Mutating a minibinder against an Imm33 domain protein

The target is an immunity protein Imm33 domain-containing protein from Micrococcales, possibly just one domain of it: MTDHLSAPTFVAHAGGAVVSRRILDGTGSIKWLLREEPAHPADSGWRFLSAIDDDEYARDPANMVALDFATVAAIEPAVFSIYHLPVGSDLQLVVENGGRHFLDNITGVELLHPAQGDDQPS

The starting binder has 92 residues: RRRSFRRAFRDFRRPIAFIIGAFAYIREKKERGEEVTRDEIKSFISEPIEKEGLDEEDLDWMLRFVKNYDGKEFSELLAEILEELRDAARRQ

Here is the predicted structure of the unmutated complex.
């Protein structure tokens, strides 16, 4: 059973991310998603914060961990849909009735799945 | 209240990159079945730190980042190496 592994779009080398410890320990849900400029080839640039994190919490490095992006995706698979968004992305995850969608915090517009505009080149 | 977390991660972009790079280095060696020694880790992180001119505050940030880094092998070893480098930087 290696055909899934031969399609490497979600391989272990998708890069590292910085993640709130509260997401890892389950005391906070993933809420805020930012993509910063990577300073290292192993850094995806993605940063994940929980719904209960504030600015002071986020500034304290003891509150953060580095994980592979794939590890974050194992916690919340919805993040696969936004992995390829560019540096500068600033999103929030909204969970309603078990449904998940992303809002762009810069534009205020809901993001649709990646294939939404494939027959409408904008 | 809008959350503007970008500034926090931007201010520490370089320390974050070095830590992620160090863990990626360790993981890649282990995936190849190679052991990574203390001297190899120290050599891997020391050259970029000296070259990029990371100061004591950057090293303190890195130490706080790795100190409670649950589930990662070598976090204690990396912290020991970072302490040595920070102590050396303080003598300058």
């Amino acid at each position: 059973m290696t055909d899934h592994l031969s399609a490497p779009t979600f391989v272990a080398h998708a890069g590292g991310a910085v993640v709130s410890r509260r997401i890892l320990d389950g005391t906070g849900s993933i809420k805020w998603l930012l993509r910063e400029e990577p300073a290292h080839p192993a850094d995806s640039g993605w940063r994940f914060l929980s719904a209960i994190d504030d600015d002071e919490y986020a500034r304290d490095p003891a509150n953060m961990v580095a994980l592979d992006f794939a590890t974050v995706a194992a916690i919340e698979p919805a993040v696969f849909s936004i992995y390829h968004l560019p540096v500068g992305s600033d999103l929030q995850l909204v969970v309603e009735n078990g449904g998940r969608h992303f809002l762009d915090n810069i534009t205020g517009v809901e993001l649709l799945h990646p294939a939404q505009g494939d027959d409408q080149p904008s | 209240r809008r959350r503007s977390f970008r500034r926090a991660f931007r201010d520490f972009r370089r320390p974050i990159a070095f830590i992620i790079g160090a863990f990626a280095y360790i993981r890649e060696k282990k995936e190849r079945g190679e052991e990574v020694t203390r001297d190899e880790i120290k050599s891997f992180i020391s050259e970029p730190i000296e070259k990029e001119g990371l100061d004591e505050e950057d090293l303190d940030w890195m130490l706080r980042f790795v100190k409670n880094y649950d589930g990662k092998e070598f976090s204690e070893l990396l912290a020991e190496i970072l302490e040595e480098l920070r102590d050396a930087a303080r003598r300058q």

The target site combines hydrophobic strand residues (V18, W32, L34, L49, M64, V65, A66) with R47, an acid-rich loop from E36 to D43, and a stretch from D53 to A62. The binder lays helix 1 across this surface and brings helix 3 against target P61 to A66. All structures and effects here come from computational prediction, so real binding may differ.

Every mutation is in the binder. Each round is built on, and compared with, the current lead, initially the starting design.

1. R2K and I16V change helix 1, where R2 has no steady target contact and I16 grazes target V18 and R47. Predicted affinity decreases sharply, and both are discarded. V16 packs on target V18, K2 stays free, and binder R64 leaves target P61. These contacts do not explain so large a drop.

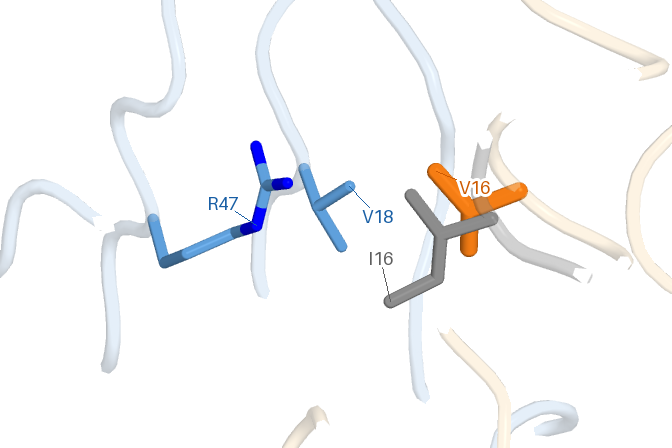
I16V near target V18 and R47, with the old side chain gray, the new one orange and target residues blue. These views use one predicted model apiece and draw its polar contacts as dashes; the text counts only contacts that most of the models share.

2. F9M replaces a ring resting on target V18, L34, R47, L49 and M64, while A17G removes a methyl group from against target A39. The pair is superior by the score and becomes the current lead. M9 retains V18 and R47, and G17 only brushes target H40 and D43. Binder F5 moves from target W32, D54 and D55 onto L34, R47 and M64. The smaller residues may let the helix settle more closely, though neither mutation is tested alone.

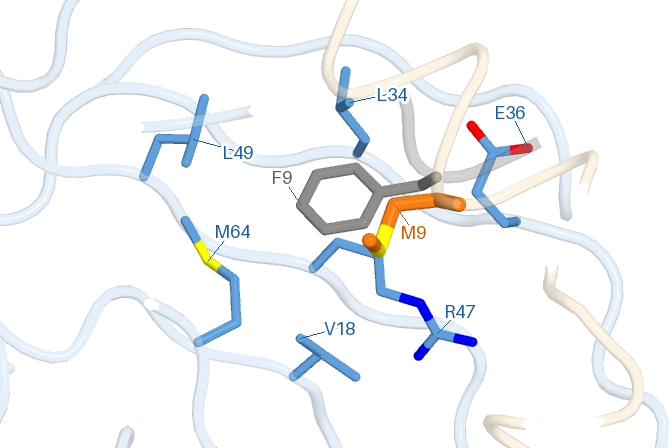
F9M among target V18, L34, E36, R47, L49 and M64.

3. G17I enlarges the glycine beside target H40 and D43, and F44K changes a helix 2 residue with no steady target contact. The variant is expected to be a much weaker binder. I17 reaches target A39, but binder F5 loses target R47 and M64, and binder M9 loses target V18. A branched side chain may prop the helix away from the surface; K44, still out of contact, could also disturb the fold.

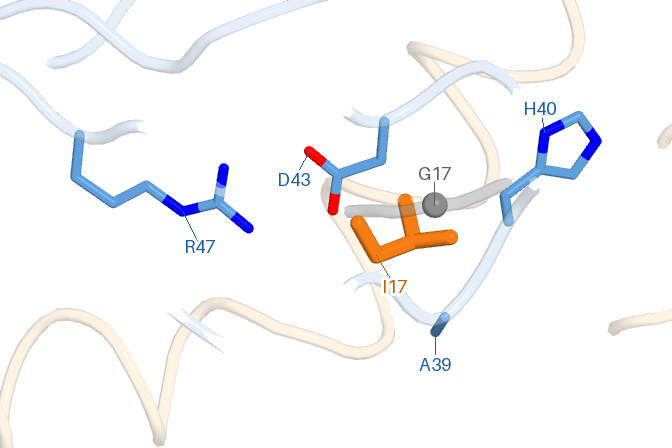
G17I beside target A39, H40, D43 and R47.

4. R1M alters the N-terminus, which grazes target D55, and Y69M replaces a loop tyrosine lying on target V65. Predicted affinity decreases. M1 packs on target W32, D54 and D55, whereas M69 only skims target R21, V65 and A66. Losing the ring's broad contact may outweigh the added packing at the terminus.

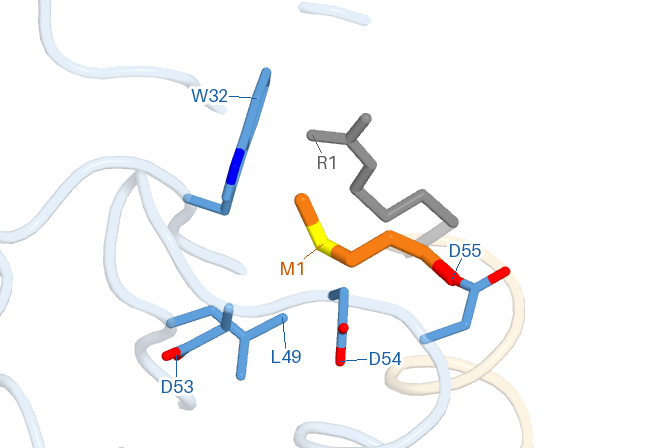
R1M near target W32, L49 and D53 to D55.

5. R27E reverses a charge paired with target D68, and F65D puts an acid in place of the ring covering target V18, P61, M64, V65 and A66. The result is far inferior by the score. No reliable pose emerges, so new contacts cannot be read. Repulsion from D68 and the cost of burying a carboxylate are both plausible causes.

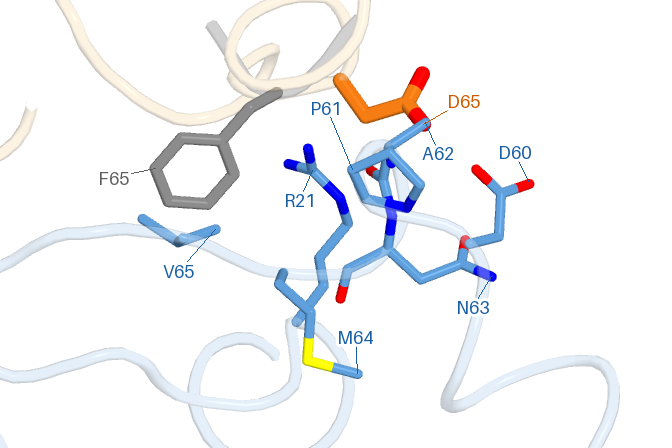
F65D, laid onto the earlier design's pose, near target R21 and D60 to V65.

6. F5N and M9L change the hydrophobic pair on helix 1. F5 contacts target L34, R47, L49, A58 and M64, and M9 contacts V18 and R47. Predicted affinity is about the same, so the current lead stays. In a shifted pose, N5 hydrogen-bonds to the target D53 backbone, L9 lies on target R47 and L49, and binder A8 engages target D55, A58 and R59. This alternative fit seems to compensate for the missing ring.

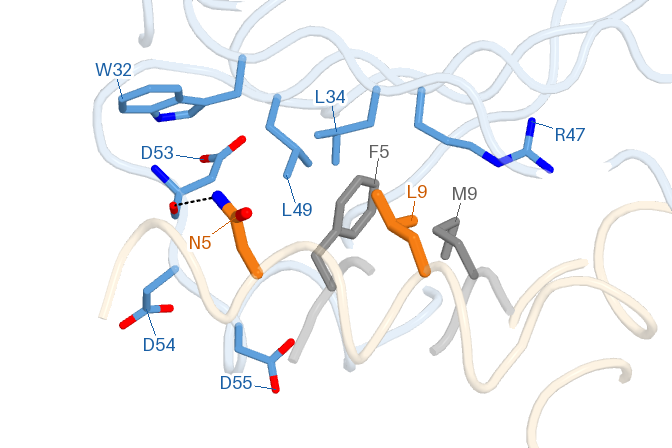
F5N and M9L with target W32, L34, R47, L49 and D53 to D55.

7. R13V shortens an arginine that lies along target E37 to A39 and hydrogen-bonds to the P38 backbone. K72W enlarges a loop residue in slight contact with target A66 and L67. A far weaker binder is expected. The pose shifts, leaving V13 just brushing target R47 and W72 on target A7. Valine has neither arginine's reach nor its side-chain hydrogen-bond donors, which probably loosens the hold on the loop, though W72 may contribute.

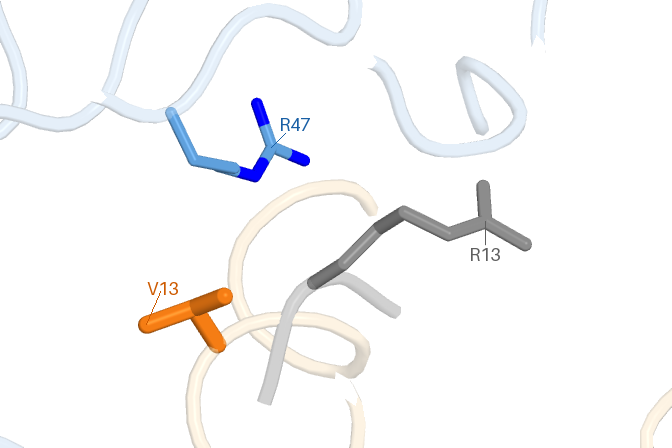
R13V near target R47, with the old binder laid onto the new pose.

8. R2L and S4A remove polar groups. In the current lead, R2 rests on target W32 and pairs with D90, while S4 hydrogen-bonds to target D55. The variant is roughly level by the score and is not kept. L2 packs on target W32 and L49, and A4 contacts target R59 while bonding to D55 through its backbone. These replacements apparently cover the loss.

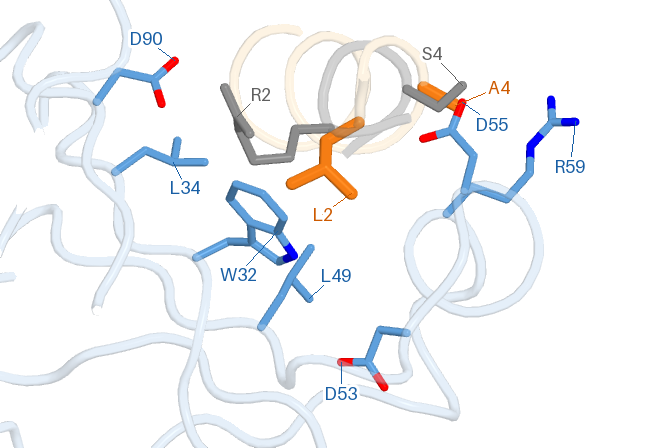
R2L and S4A with target W32, L34, L49, D53, D55, R59 and D90.

9. R10A removes a salt bridge to target E36, and I20Q makes a polar residue of the isoleucine against target G16, A42 and D43. Predicted affinity decreases steeply. A10 hardly reaches E36, Q20 keeps only D43, and binder F5 slips off target L34, R47 and M64. Both the charge pair and the nonpolar packing may help seat helix 1.

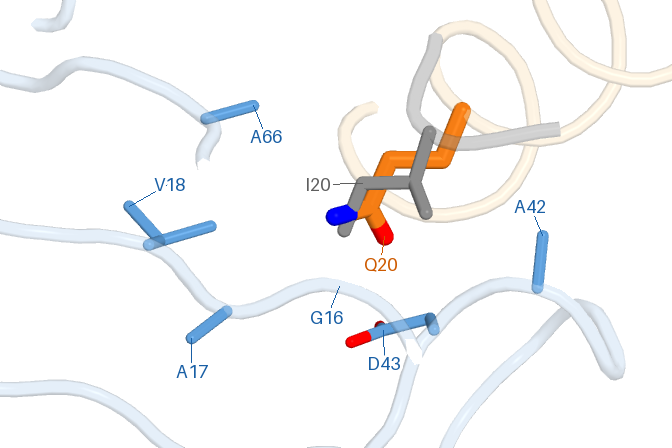
I20Q near target G16 to V18, A42, D43 and A66.

10. I19H and K72H introduce histidines where I19 skims target A66 and K72 skims A66 and L67. This design is inferior by the score. H19 packs on A66, H72 has no steady contact, and binder F65 loses target V65. The new ring may crowd the neighboring packing, but the evidence is thin.

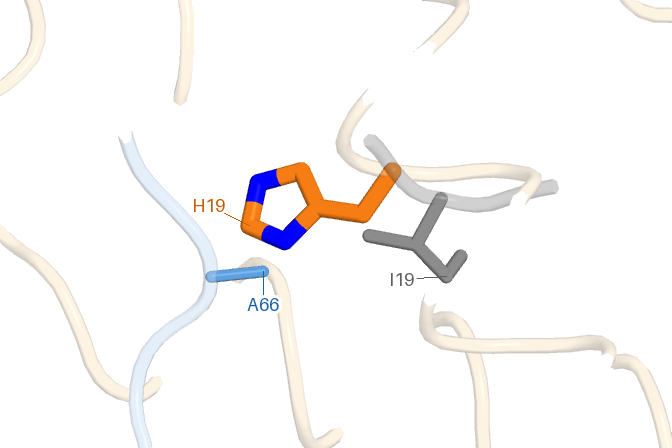
I19H beside target A66.

11. R10Y replaces the partner of target E36, and F65E puts a charge on the patch formed by target V18, P61 and M64 to A66. The model expects a much weaker binder. The pose changes, carrying Y10 over to target A58 and P61. E65 touches target V65 and hydrogen-bonds to the A66 backbone, seemingly a poor substitute for hydrophobic coverage. The lost salt bridge may add to the cost.

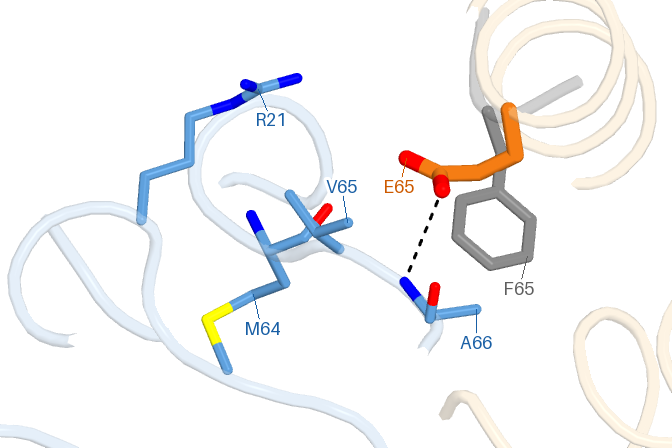
F65E near target R21 and M64 to A66, with the old binder laid onto the new pose.

12. F44V shrinks a residue with no steady target contact, and N68H replaces one whose backbone hydrogen-bonds to target R21. Predicted affinity is essentially unchanged, and neither is carried forward. V44 remains off the target, while H68 rests on target A62, apparently an even trade at the edge of the site.

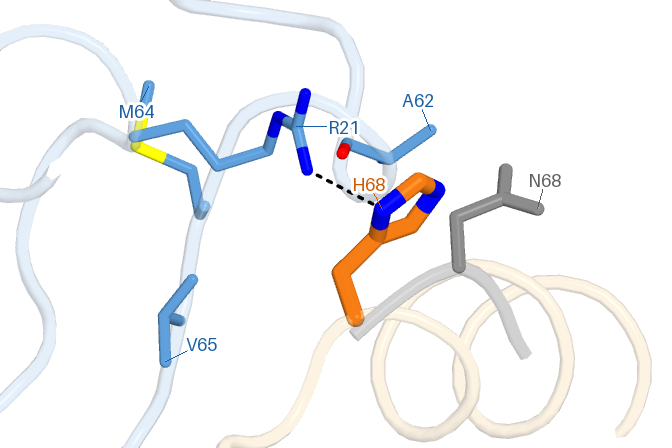
N68H near target R21, A62, M64 and V65.

13. R2D reverses the charge of the arginine against target W32 and D90. F65M swaps the ring on target V18, P61 and M64 to A66 for a flexible nonpolar chain. By the score this is about a tie, so the current lead stands. D2 only grazes target D55, and M65 holds target P61 and M64. The D90 salt bridge looks dispensable and methionine tolerable, although opposite effects could be cancelling.

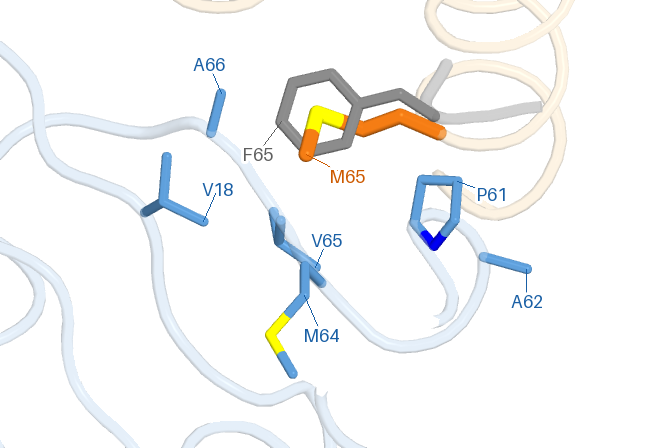
F65M over target V18, P61, A62 and M64 to A66.

14. R10D puts an acid where arginine pairs with target E36, and G17Q adds a side chain near target H40 and D43. There is a large decrease in predicted affinity. D10 sits close to the like-charged E36, Q17 meets target A39, and the pose shifts. As in round 3, filling position 17 accompanies binder F5 leaving target R47 and M64, so crowding may compound the repulsion.

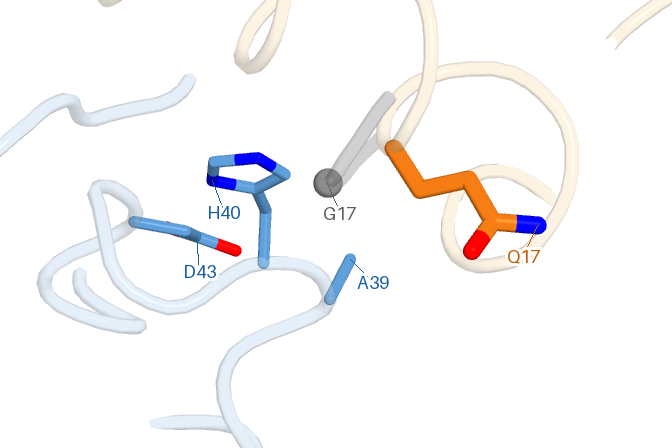
G17Q beside target A39, H40 and D43.

15. F65E again replaces the ring on the hydrophobic patch around target M64, this time with N68W at the residue bonded to target R21. The combination is greatly inferior by the score. In the shifted pose, W68 packs on target L24 and V65, and E65 repeats its V65 and A66 contacts. Binder R64 loses a salt bridge to target D60. Every acid tried at 65 has fared badly, suggesting that this surface needs nonpolar cover.

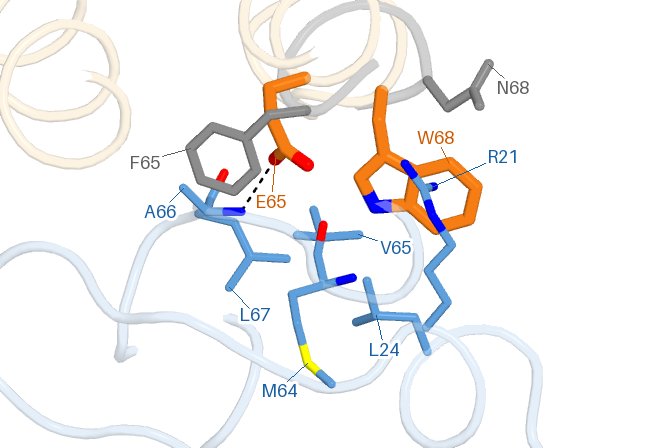
F65E and N68W with target R21, L24 and M64 to L67, the old binder laid onto the new pose.

16. R13W replaces the arginine along target E37 to A39, and I20R replaces the isoleucine on target G16, A42 and D43. The design is expected to be a far weaker binder. The model cannot place it with confidence. Tryptophan may fit the loop poorly, and arginine may be too long and polar for position 20 despite the nearby D43.

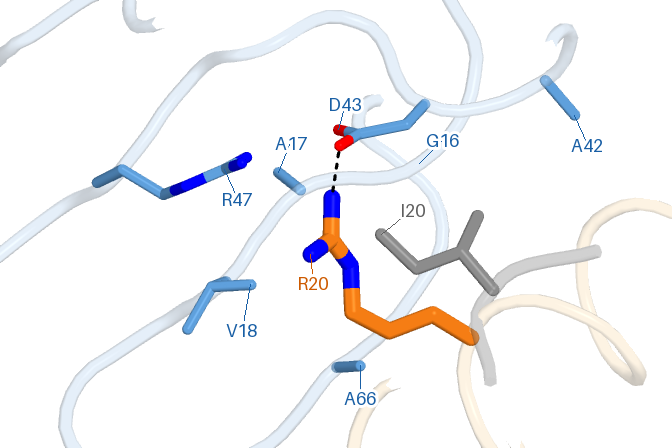
I20R near target G16 to V18, A42, D43, R47 and A66.

17. R1S shortens the terminal residue grazing target D55, and F65M again replaces the ring on target V18, P61 and M64 to A66. Predicted affinity increases, making this the current lead. S1 hydrogen-bonds to the target D53 backbone, bonds to D55 through its own backbone, and packs on D54 and D55. M65 covers V18, P61 and M64, and binder F5 adds target F48. Since F65M was part of a tie in round 13, the serine's snug polar fit may supply the gain, but R2D clouds that comparison.

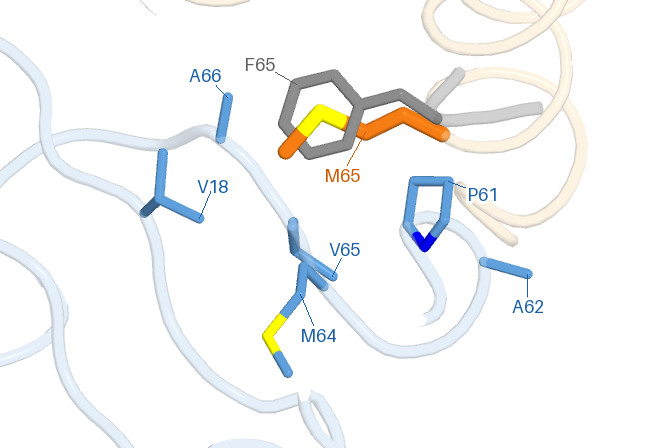
F65M against target V18, P61, A62 and M64 to A66.

18. F5W enlarges the ring seated among target L34, R47, F48, L49, A58 and M64. P48F changes a binder helix 2 residue with no steady target contact. A weaker binder is expected. W5 keeps L49 and A58, gains target W32 and hydrogen-bonds to D55, but gives up the other contacts. Binder R13 also loses packing on target E37 and P38. The indole may be too large for this seat, although P48F could affect the fold.

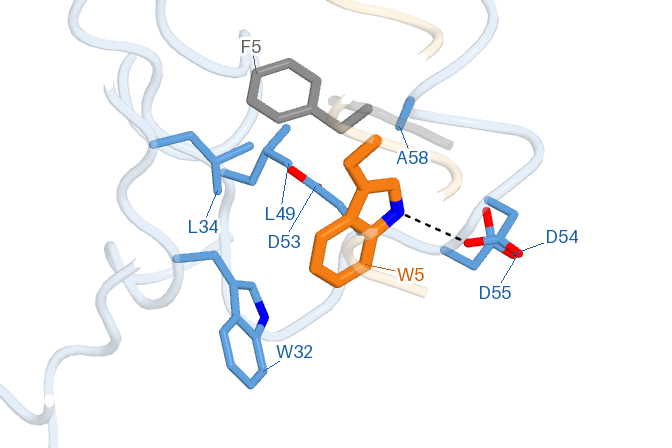
F5W among target W32, L34, L49, D53 to D55 and A58.

The best design comes from round 17 and carries R1S, F9M, A17G and F65M. It is far superior to the start by the score, with a confidently predicted interface: SRRSFRRAMRDFRRPIGFIIGAFAYIREKKERGEEVTRDEIKSFISEPIEKEGLDEEDLDWMLRMVKNYDGKEFSELLAEILEELRDAARRQ

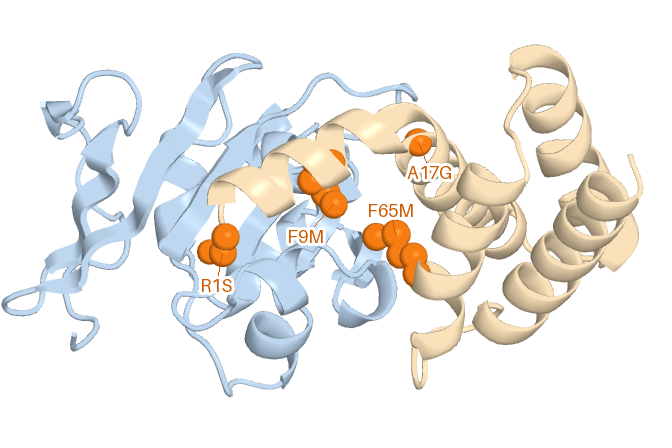
The final complex, with the target pale blue, the binder pale orange and side chains that differ from the start as orange spheres.

Because the mutations came in pairs, single-position preferences are inferences. The predictions favor a nonpolar center: binder F5 and M9 over target V18, L34, R47, L49 and M64, and methionine or phenylalanine at 65 over target P61 and M64. Binder I16, I20 and Y69 extend this packing. N5 with L9 is tolerated in a different pose.

Around that center, the predictions favor arginines facing acidic regions: binder R10 at target E36, R13 along E37 to A39 and, less certainly, R27 at D68. Small residues suit position 17, where glycine sits beside the target loop, and position 1, where serine bonds near target D53 to D55. Positions 2 and 4 appear more forgiving. The changes to avoid are acids at 65, bulk at 17, polar residues at 20, loss of the arginines at 10 and 13, and probably tryptophan at 5.